# Designing a minibinder against a DUF5667 domain-containing protein

The target's R40 is an arginine on a helix, with greasy side chains on one side and more positive charge on the other. F34, L38, L41 and V45 supply the grease; K44, K85 and R89 supply the charge. A binder sitting here has to satisfy both. The target is a DUF5667 domain-containing protein from the Microgenomates group, and the sequence used may be only one domain of it.

Target sequence: MKKSFLLFFPFFFPLFIFTPYAYAMDRIYPDSVFKYNLKRLEEKVVLFINFSPSSKAKYMQNLLEEREFELEYITETKNIAHIEKTSQRYESSAGQLAEYIKINRLKSLVGSTNDKFEKHAERLKFFRDQFDYRTAEWRFVQNDINSLNIYSKALSSF

The binder is a 67-residue minibinder built from short helices. At the start, V43 and L39 on its helix 3 and F55 on helix 4 cover the greasy part, while D50 and D52, in the loop between those helices, face the positive part.

Starting binder: SAKELAERAIEKYDSPSLKRKLRQFLADKNGQATLQELLEFLVAVGVDPDDDQEFVEAMQIIGEVAA

Computed backbone of the complex, before any changes:
């Protein structure tokens, strides 16, 4: 695995530098399924090749921000078909970030991560409140808010 | 139980169809696929971007085939 995998990655590295997707286009959302899956797999490749724990955690902060933009779009457009999955992706991203910081003992990133969790929790209240509190959609977003509180407490105490 | 986890991963991704498709793709590109071409291929063969384990296994198969 090591030798073959390393040979494969250097071959692709210049393509990442040459085509910076940050300049390319409008944001891609979950309702454009093929393009969205391409976006997600590209993110996973970039994450996978990032070997520095601190750098990887900072990239994971950016991915969490991207998931929040996706959740904002899906809730604003009332896209019922995509809200459960988009909410699950947000929660997973936040949990993975918190766990990664704890496992790698990246205490210098606790402050900025908790600031992001707090800011996102306030924004998610606006997304949640676009739905009646008795709906599944309201509960999906409320679960994300609850998860941020749990992850924030875990980060504050390790 | 690393052995147990490895056996589960092998069973899940020990699909001759996926490995054959990846081998054919890389041969058709002479091992010089662009990142975009690889990503489009992975989506087309059904790699689920929400499954972290499936992604890692796909990368391992690609590394084995490219060797």
């Amino acid at each position: 695995m090591k030798k073959s995998f390393l040979l494969f990655f250097p071959f692709f590295f210049p393509l990442f530098i040459f085509t910076p997707y940050a300049y390319a286009m409008d944001r891609i959302y979950p309702d454009s399924v093929f393009k969205y899956n391409l976006k997600r797999l590209e993110e996973k490749v970039v994450l996978f090749i990032n070997f520095s724990p601190s750098s990887k955690a900072k990239y994971m902060q950016n991915l969490l921000e991207e998931r929040e933009f996706e959740l904002e779009y899906i809730t604003e457009t009332k896209n019922i078909a995509h809200i459960e999955k988009t909410s699950q992706r947000y929660e997973s991203s936040a949990g993975q970030l918190a766990e990664y910081i704890k496992i790698n003992r990246l205490k210098s990133l606790v402050g900025s991560t908790n600031d992001k969790f707090e800011k996102h929790a306030e924004r998610l209240k606006f997304f949640r409140d676009q739905f009646d509190y008795r709906t599944a959609e309201w509960r999906f977003v409320q679960n994300d808010i609850n998860s941020l509180n749990i992850y924030s407490k875990a980060l504050s105490s390790f | 139980s690393a052995k147990e986890l490895a056996e589960r991963a092998i069973e899940k991704y020990d699909s001759p169809s996926l490995k054959r498709k990846l081998r054919q793709f890389l041969a058709d590109k002479n091992g010089q696929a662009t990142l975009q071409e690889l990503l489009e291929f992975l989506v087309a063969v059904g790699v689920d971007p929400d499954d972290d384990q499936e992604f890692v296994e796909a990368m391992q198969i690609i590394g084995e085939v490219a060797a």

All structures and binding effects here are computed, not measured, and experiments might disagree. Each round changes the running best, the strongest design by prediction so far.

1. Predicted binding strength for the V43→K variant seems much lower than for the running best, here the starting design. V43 sits on helix 3 and nestles against the target's F34, N37 and L38. With lysine there, the model no longer places the residue with confidence. A likely reason is that a charged side chain is a poor match for the greasy F34 and L38. V43 stays.

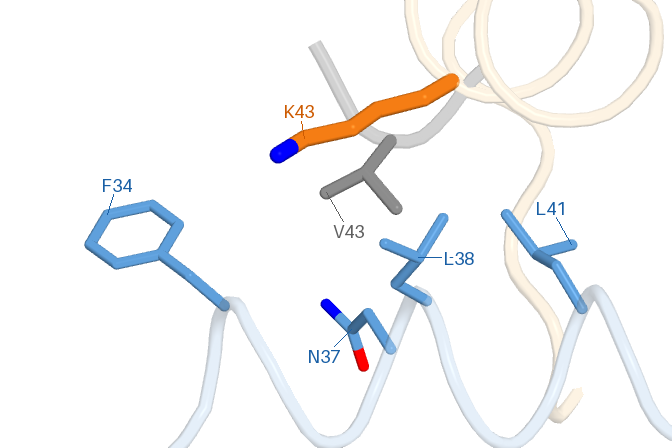
Close-up of V43→K, with the old side chain in gray, the new one in orange and the target's F34, N37, L38 and L41 in blue. Throughout, dashed lines are the polar contacts of just the one model drawn; the discussion ignores those that don't recur across predictions.

2. Were the binder to take on E40→L + L42→V + V43→F, the predicted result would be a loss of binding. All three positions are on helix 3. E40 gives up F34 and L38 and, as leucine, meets F16 instead. F43 keeps N37 and L38 and adds L41, but loses F34. L42 had only a marginal contact with L41, and V42 has none. The binder also shifts, and L35 leaves F16. The round cannot say which substitution does the harm, and the running best is unchanged.

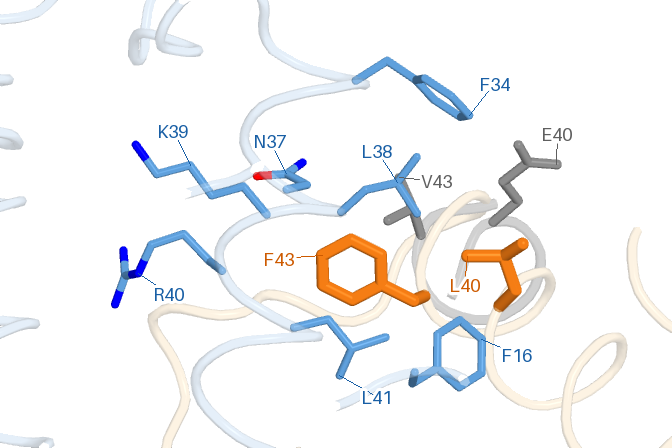
Close-up of E40→L and V43→F with the target's F16, F34, N37, L38, K39, R40 and L41.

3. Adding G31→M to the binder should, by prediction, make binding weaker. G31 is in a loop and has no lasting contact with the target, and neither does the methionine, yet the whole binder shifts. Contacts at this position do not explain the result. Perhaps the loop needs the backbone freedom that glycine allows. The glycine is kept.

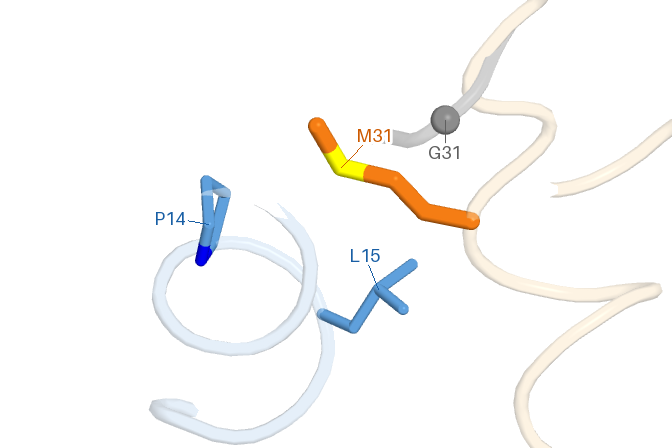
Close-up of G31→M, the old binder laid onto the new pose, with the target's P14 and L15.

4. With D52→K, this binder is predicted to grip the target worse. D52, in the loop before helix 4, forms a salt bridge with the target's K44 and a hydrogen bond with Q96. Lysine loses both, and V43's new contact with L41 does not make up for it. The likely cause is charge: the substitution sets a positive group near the positive K44. The aspartate remains.

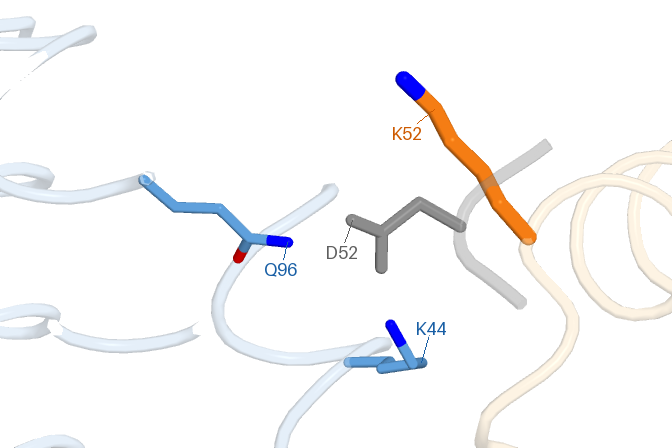
Close-up of D52→K with the target's K44 and Q96.

5. Predicted binding strength for the E11→G + Q32→K + A33→P variant seems higher than for the running best. All three positions are in loops, and none has a steady contact with the target before or after. The interface therefore offers no explanation, and the gain cannot be divided among the three. They are carried forward together as the new running best.

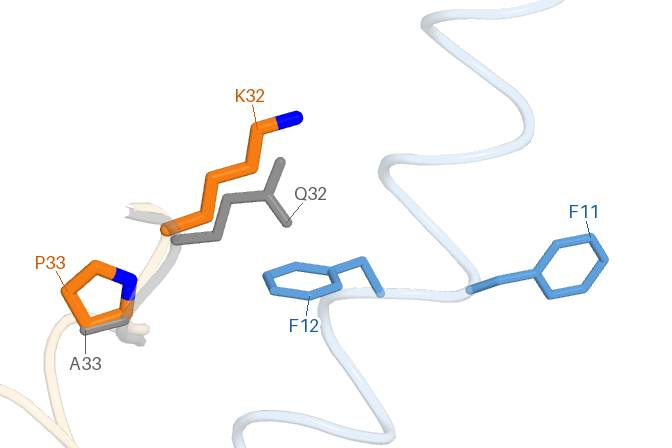
Close-up of Q32→K and A33→P with the target's F11 and F12.

6. Were the binder to take on K3→E + I62→V + G63→A, the predicted result would be an improvement in binding. K3 is on helix 1, and the other two are on helix 4, all clear of the target. Elsewhere, L35 gains V45 while D52 loses its hydrogen bond to Q96, a mixed exchange that explains little. Alanine generally suits a helix better than glycine, which may contribute, but the trio was not separated. All three are carried forward.

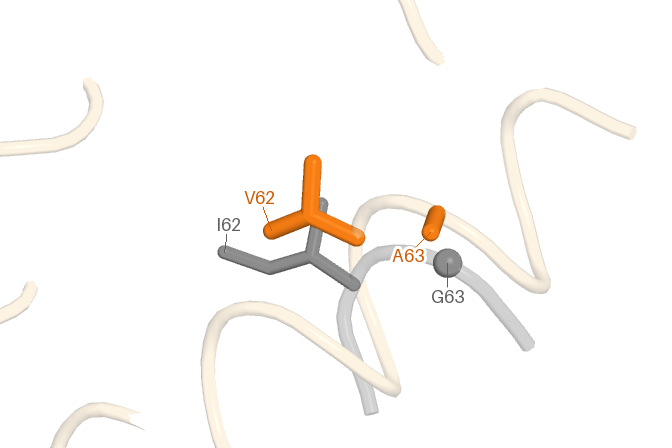
Close-up of I62→V and G63→A, with no target residue close enough to be drawn.

7. Adding P49→M to the binder should, by prediction, make binding much weaker. P49 lies in the loop after helix 3, against the target's N37, R40 and L41. Methionine is also apolar, yet the model cannot settle on a reliable placement for it. One inference is that proline's rigid ring holds the loop in shape, which a flexible chain cannot do. The proline stays.

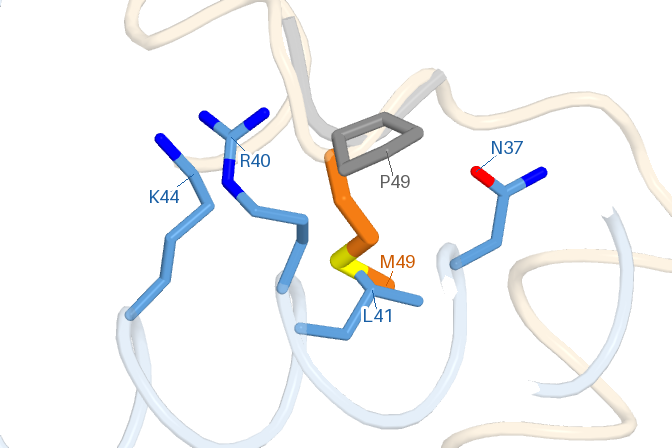
Close-up of P49→M, the variant laid onto the earlier design's pose, with the target's N37, R40, L41 and K44.

8. With V43→H, this binder is predicted to grip the target about the same. Histidine keeps all of valine's neighbors: F34, N37 and L38. Around it, D52 regains Q96 and F55 gains L41, while L35 loses V45 and D50 no longer rests against R89. Histidine can be uncharged and has a flat ring, which may be why it fits here better than lysine. It brings no gain, so valine is retained.

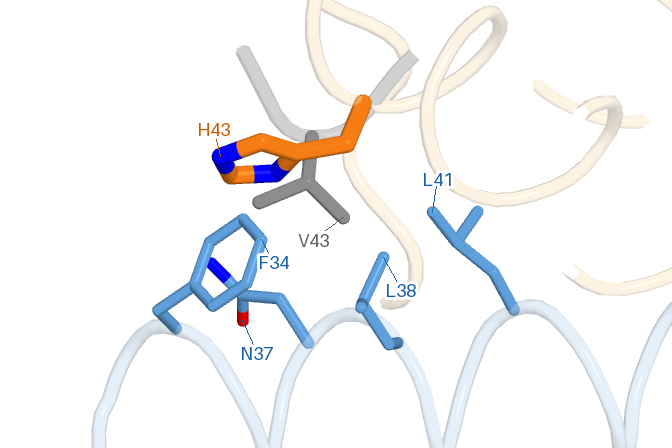
Close-up of V43→H with the target's F34, N37, L38 and L41.

9. Predicted binding strength for the L39→F + E40→D + L42→M variant seems much lower than for the running best. On helix 3, L39 covers the target's L41 and E42, E40 lies against L38, and L42 just grazes L41. None of the replacements is placed with confidence. The bulkier phenylalanine may not fit where leucine did, but the three changes came together and the cause stays open. None is kept.

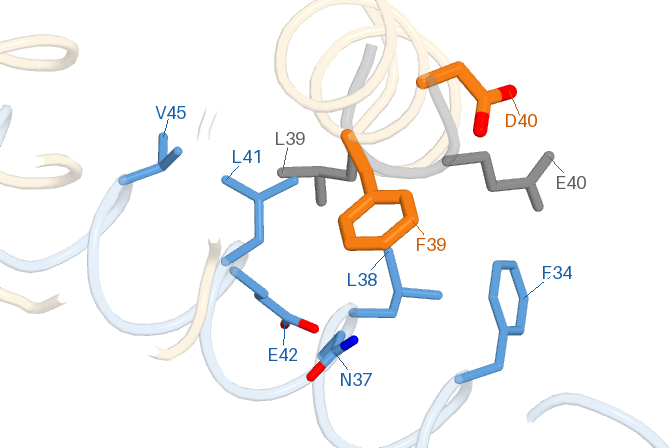
Close-up of L39→F and E40→D with the target's F34, N37, L38, L41, E42 and V45.

10. Were the binder to take on V43→F + D50→E + F55→Y, the predicted result would be a large loss of binding. This round alters three contact residues at once: V43 against F34, N37 and L38; D50 in salt bridges with R40 and R89; and F55 against K44, V45 and F48. Glutamate keeps the charge but is longer, and tyrosine keeps the ring but adds a polar group. The model trusts no placement for any of them, so blame cannot be assigned. The running best stands.

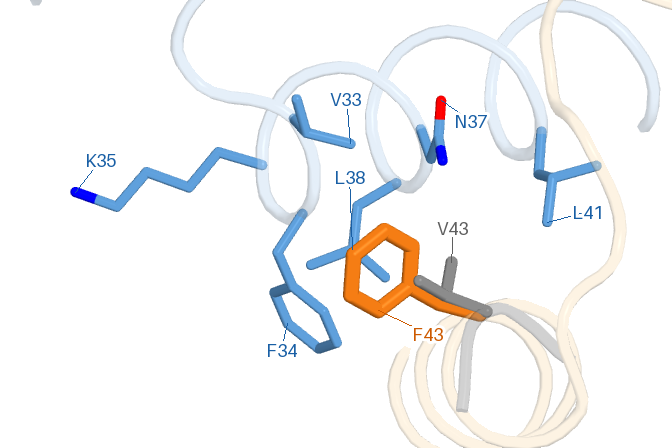
Close-up of V43→F, the variant laid onto the earlier design's pose, with the target's V33, F34, K35, N37, L38 and L41.

11. Adding P49→R to the binder should, by prediction, make binding much weaker. The proline's contacts with N37, R40 and L41 give way to an arginine with no dependable position. Its positive charge near the target's R40 may hurt, but uncharged methionine did as badly here, so losing the proline itself looks like the common problem. P49 stays.

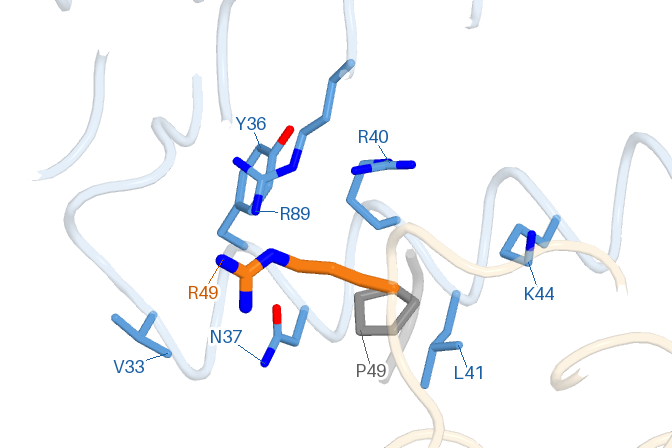
Close-up of P49→R, the variant laid onto the earlier design's pose, with the target's V33, Y36, N37, R40, L41, K44 and R89.

12. With S15→A, this binder is predicted to grip the target much better. S15 is on helix 2 and touches nothing on the target, before or after. The binder nevertheless shifts: I10 and E40 now reach F34, and V43 adds L41. In exchange, L35 loses V45, and both F55 and M59 leave F48. The tighter hold on F34 may matter, though the contacts do not show why removing one hydroxyl would bring it about. S15→A is carried forward.

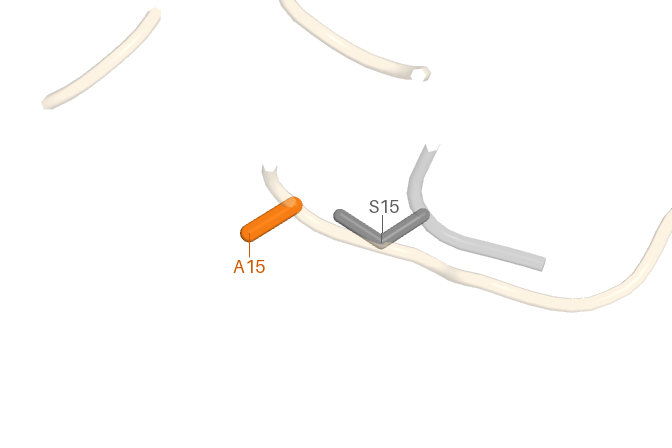
Close-up of S15→A, the old binder laid onto the new pose, with no target residue close enough to be drawn.

13. Predicted binding strength for the L5→F + L35→F + V62→N variant seems much lower than for the running best. L5, on helix 1, had rested on F34 and K35; F5 finds nothing steady. F35 swaps F13 for E42, V45 and V46. N62, on helix 4, gains contact with F48 and F51, and its side chain hydrogen-bonds to the backbone of F48. The binder now sits quite differently, so new contacts alone do not ensure a better prediction. All three are dropped.

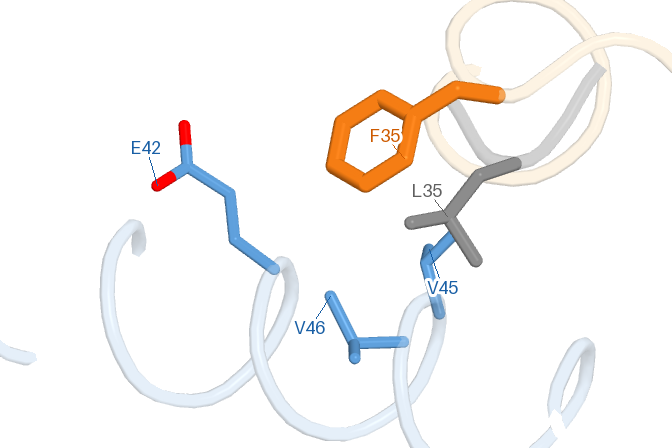
Close-up of L35→F, the old binder laid onto the new pose, with the target's E42, V45 and V46.

14. Were the binder to take on A2→S + A44→V + D52→N, the predicted result would be no real change in binding. Position 2, on helix 1, still only grazes K35. V44, on helix 3, now rests properly on F34, where alanine hardly reached. N52 trades the salt bridge with K44 for a hydrogen bond to it. A better greasy contact may offset a weaker polar one, but the round cannot prove that. The running best is unchanged.

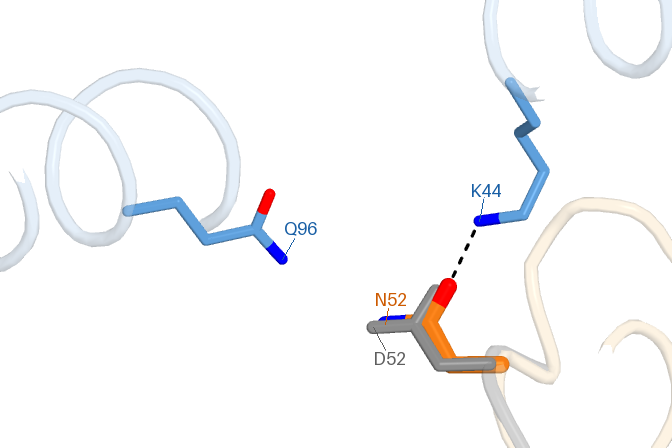
Close-up of D52→N with the target's K44 and Q96.

15. Adding L39→V + V43→Q + M59→L to the binder should, by prediction, make binding much weaker. V39 touches L38 and L41 as well as E42. Q43 keeps F34, L38 and L41, and its side chain hydrogen-bonds to the backbone of F34, but N37 is lost. L59 moves from F9 to F48. As the binder shifts, L35 gains E42 and V45, I10 leaves F34, and E40 leaves both F34 and L38. Those losses may outweigh the gains, with no single substitution to blame. None is kept.

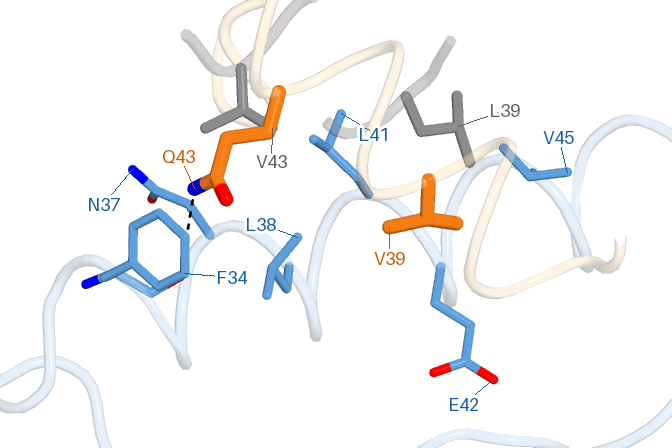
Close-up of L39→V and V43→Q with the target's F34, N37, L38, L41, E42 and V45.

16. With V56→P, this binder is predicted to grip the target better. Position 56, on helix 4, has no steady contact with the target either way. V47 gains L41, but P49 loses L41, D50 loses its salt bridge with K85, and D52 loses the one with K44. On contacts alone this looks like a poor trade, so the gain is unexplained. V56→P is carried forward.

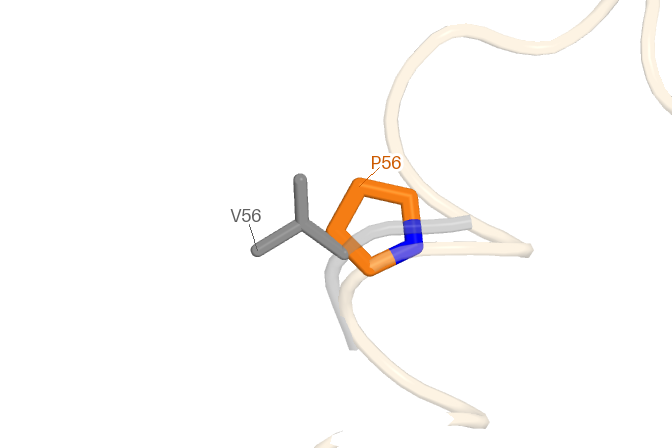
Close-up of V56→P, with no target residue close enough to be drawn.

17. Predicted binding strength for the P49→N variant seems much lower than for the running best. P49 now rests on N37 and R40, and its backbone hydrogen-bonds to K44. Asparagine keeps that bond, and its side chain adds others to the backbone of N37 and L41. D50 also regains K85, though V47 loses L41. Even with the extra hydrogen bonds the prediction falls, again consistent with a need for proline's rigidity. P49 stays.

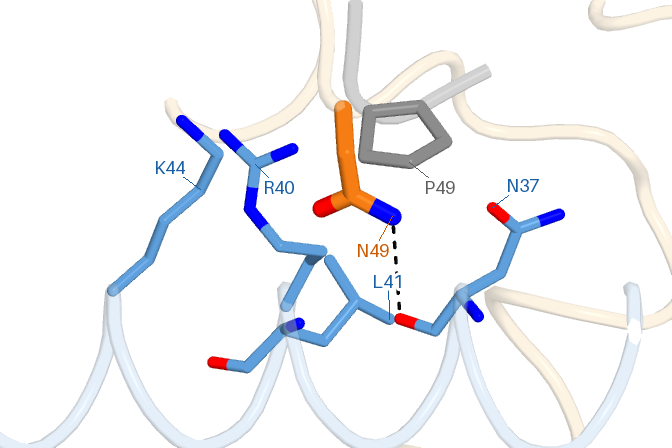
Close-up of P49→N with the target's N37, R40, L41 and K44.

18. Were the binder to take on A2→D + L35→M + L39→K, the predicted result would be a large loss of binding. A2's backbone hydrogen-bonds to K35, L35 lightly touches L15 and V45, and L39 covers L41, E42 and V45. The model is unsure where any of the three new side chains goes. Lysine at 39 would put a charge against greasy L41 and V45, a plausible but unisolated cause. The running best stands.

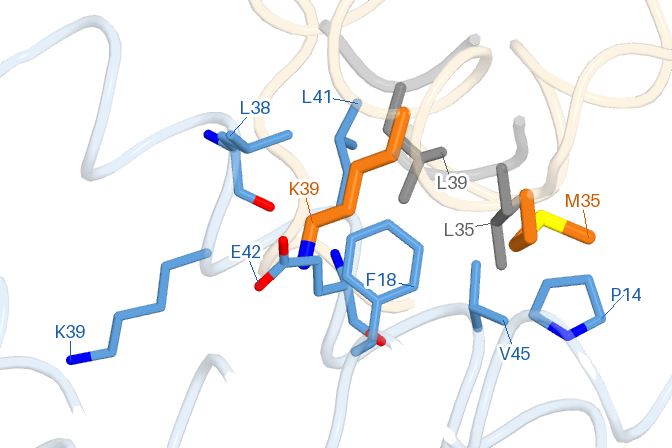
Close-up of L35→M and L39→K, the variant laid onto the earlier design's pose, with the target's P14, F18, L38, K39, L41, E42 and V45.

19. Adding A6→D to the binder should, by prediction, make binding no different. A6, on helix 1, only skims the target's S32 and K35. Aspartate hydrogen-bonds to S32 and forms a salt bridge with K35, which looks like a clear gain. The cost of stripping water from both charges may cancel it. The substitution is not carried forward.

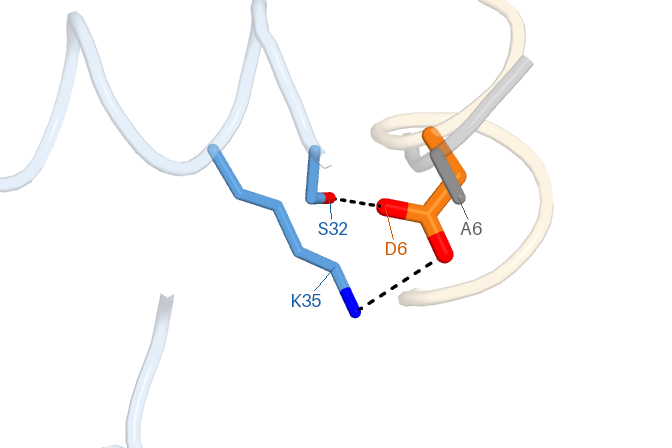
Close-up of A6→D with the target's S32 and K35.

The best design overall is the one from round 16, predicted to bind far better than the start. It carries K3→E, E11→G, S15→A, Q32→K, A33→P, V56→P, I62→V and G63→A.

Best design: SAEELAERAIGKYDAPSLKRKLRQFLADKNGKPTLQELLEFLVAVGVDPDDDQEFPEAMQIVAEVAA

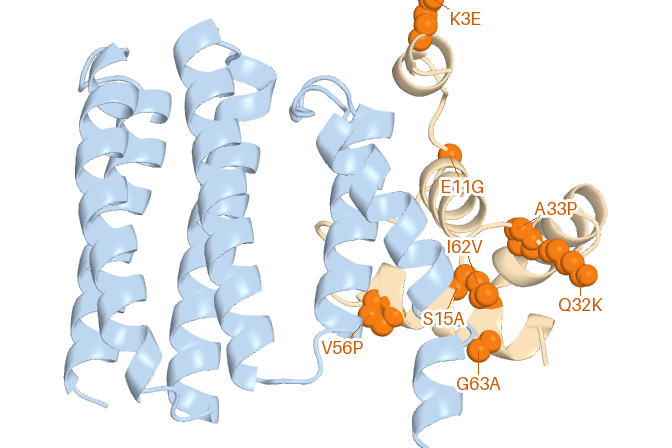
The whole final complex, with the target in pale blue, the binder in pale orange and the side chains that differ from the start as orange spheres.

What this target wants, as far as the predictions show, is a greasy helix face beside a rigid, acidic loop. Position 43 should be compact and able to sit against F34, N37, L38 and L41: valine serves, histidine matches it, and lysine should be avoided. Phenylalanine and glutamine there appeared only in losing combinations. Position 39 favors leucine over L41, E42 and V45, though its alternatives were never tried alone. L5 and I10 add apolar contact with F34, and F55 covers L41, K44 and V45.

Position 49 gives the clearest lesson: keep proline, since methionine, arginine and asparagine each cost a great deal alone. Position 50 calls for an acid facing R40 and R89; aspartate does this, and glutamate was tested only in a losing group. Position 52 should not be positive near K44, though the salt bridge there seems dispensable, since the best design lacks it.

The predictions also favor keeping glycine at 31 and looking beyond the interface. Every substitution carried forward lies at a position without steady target contact. S15→A and V56→P helped on their own; the other six helped only as groups, so their separate worth is unknown. Added contacts, as at positions 6 and 49, are no guarantee of tighter predicted binding.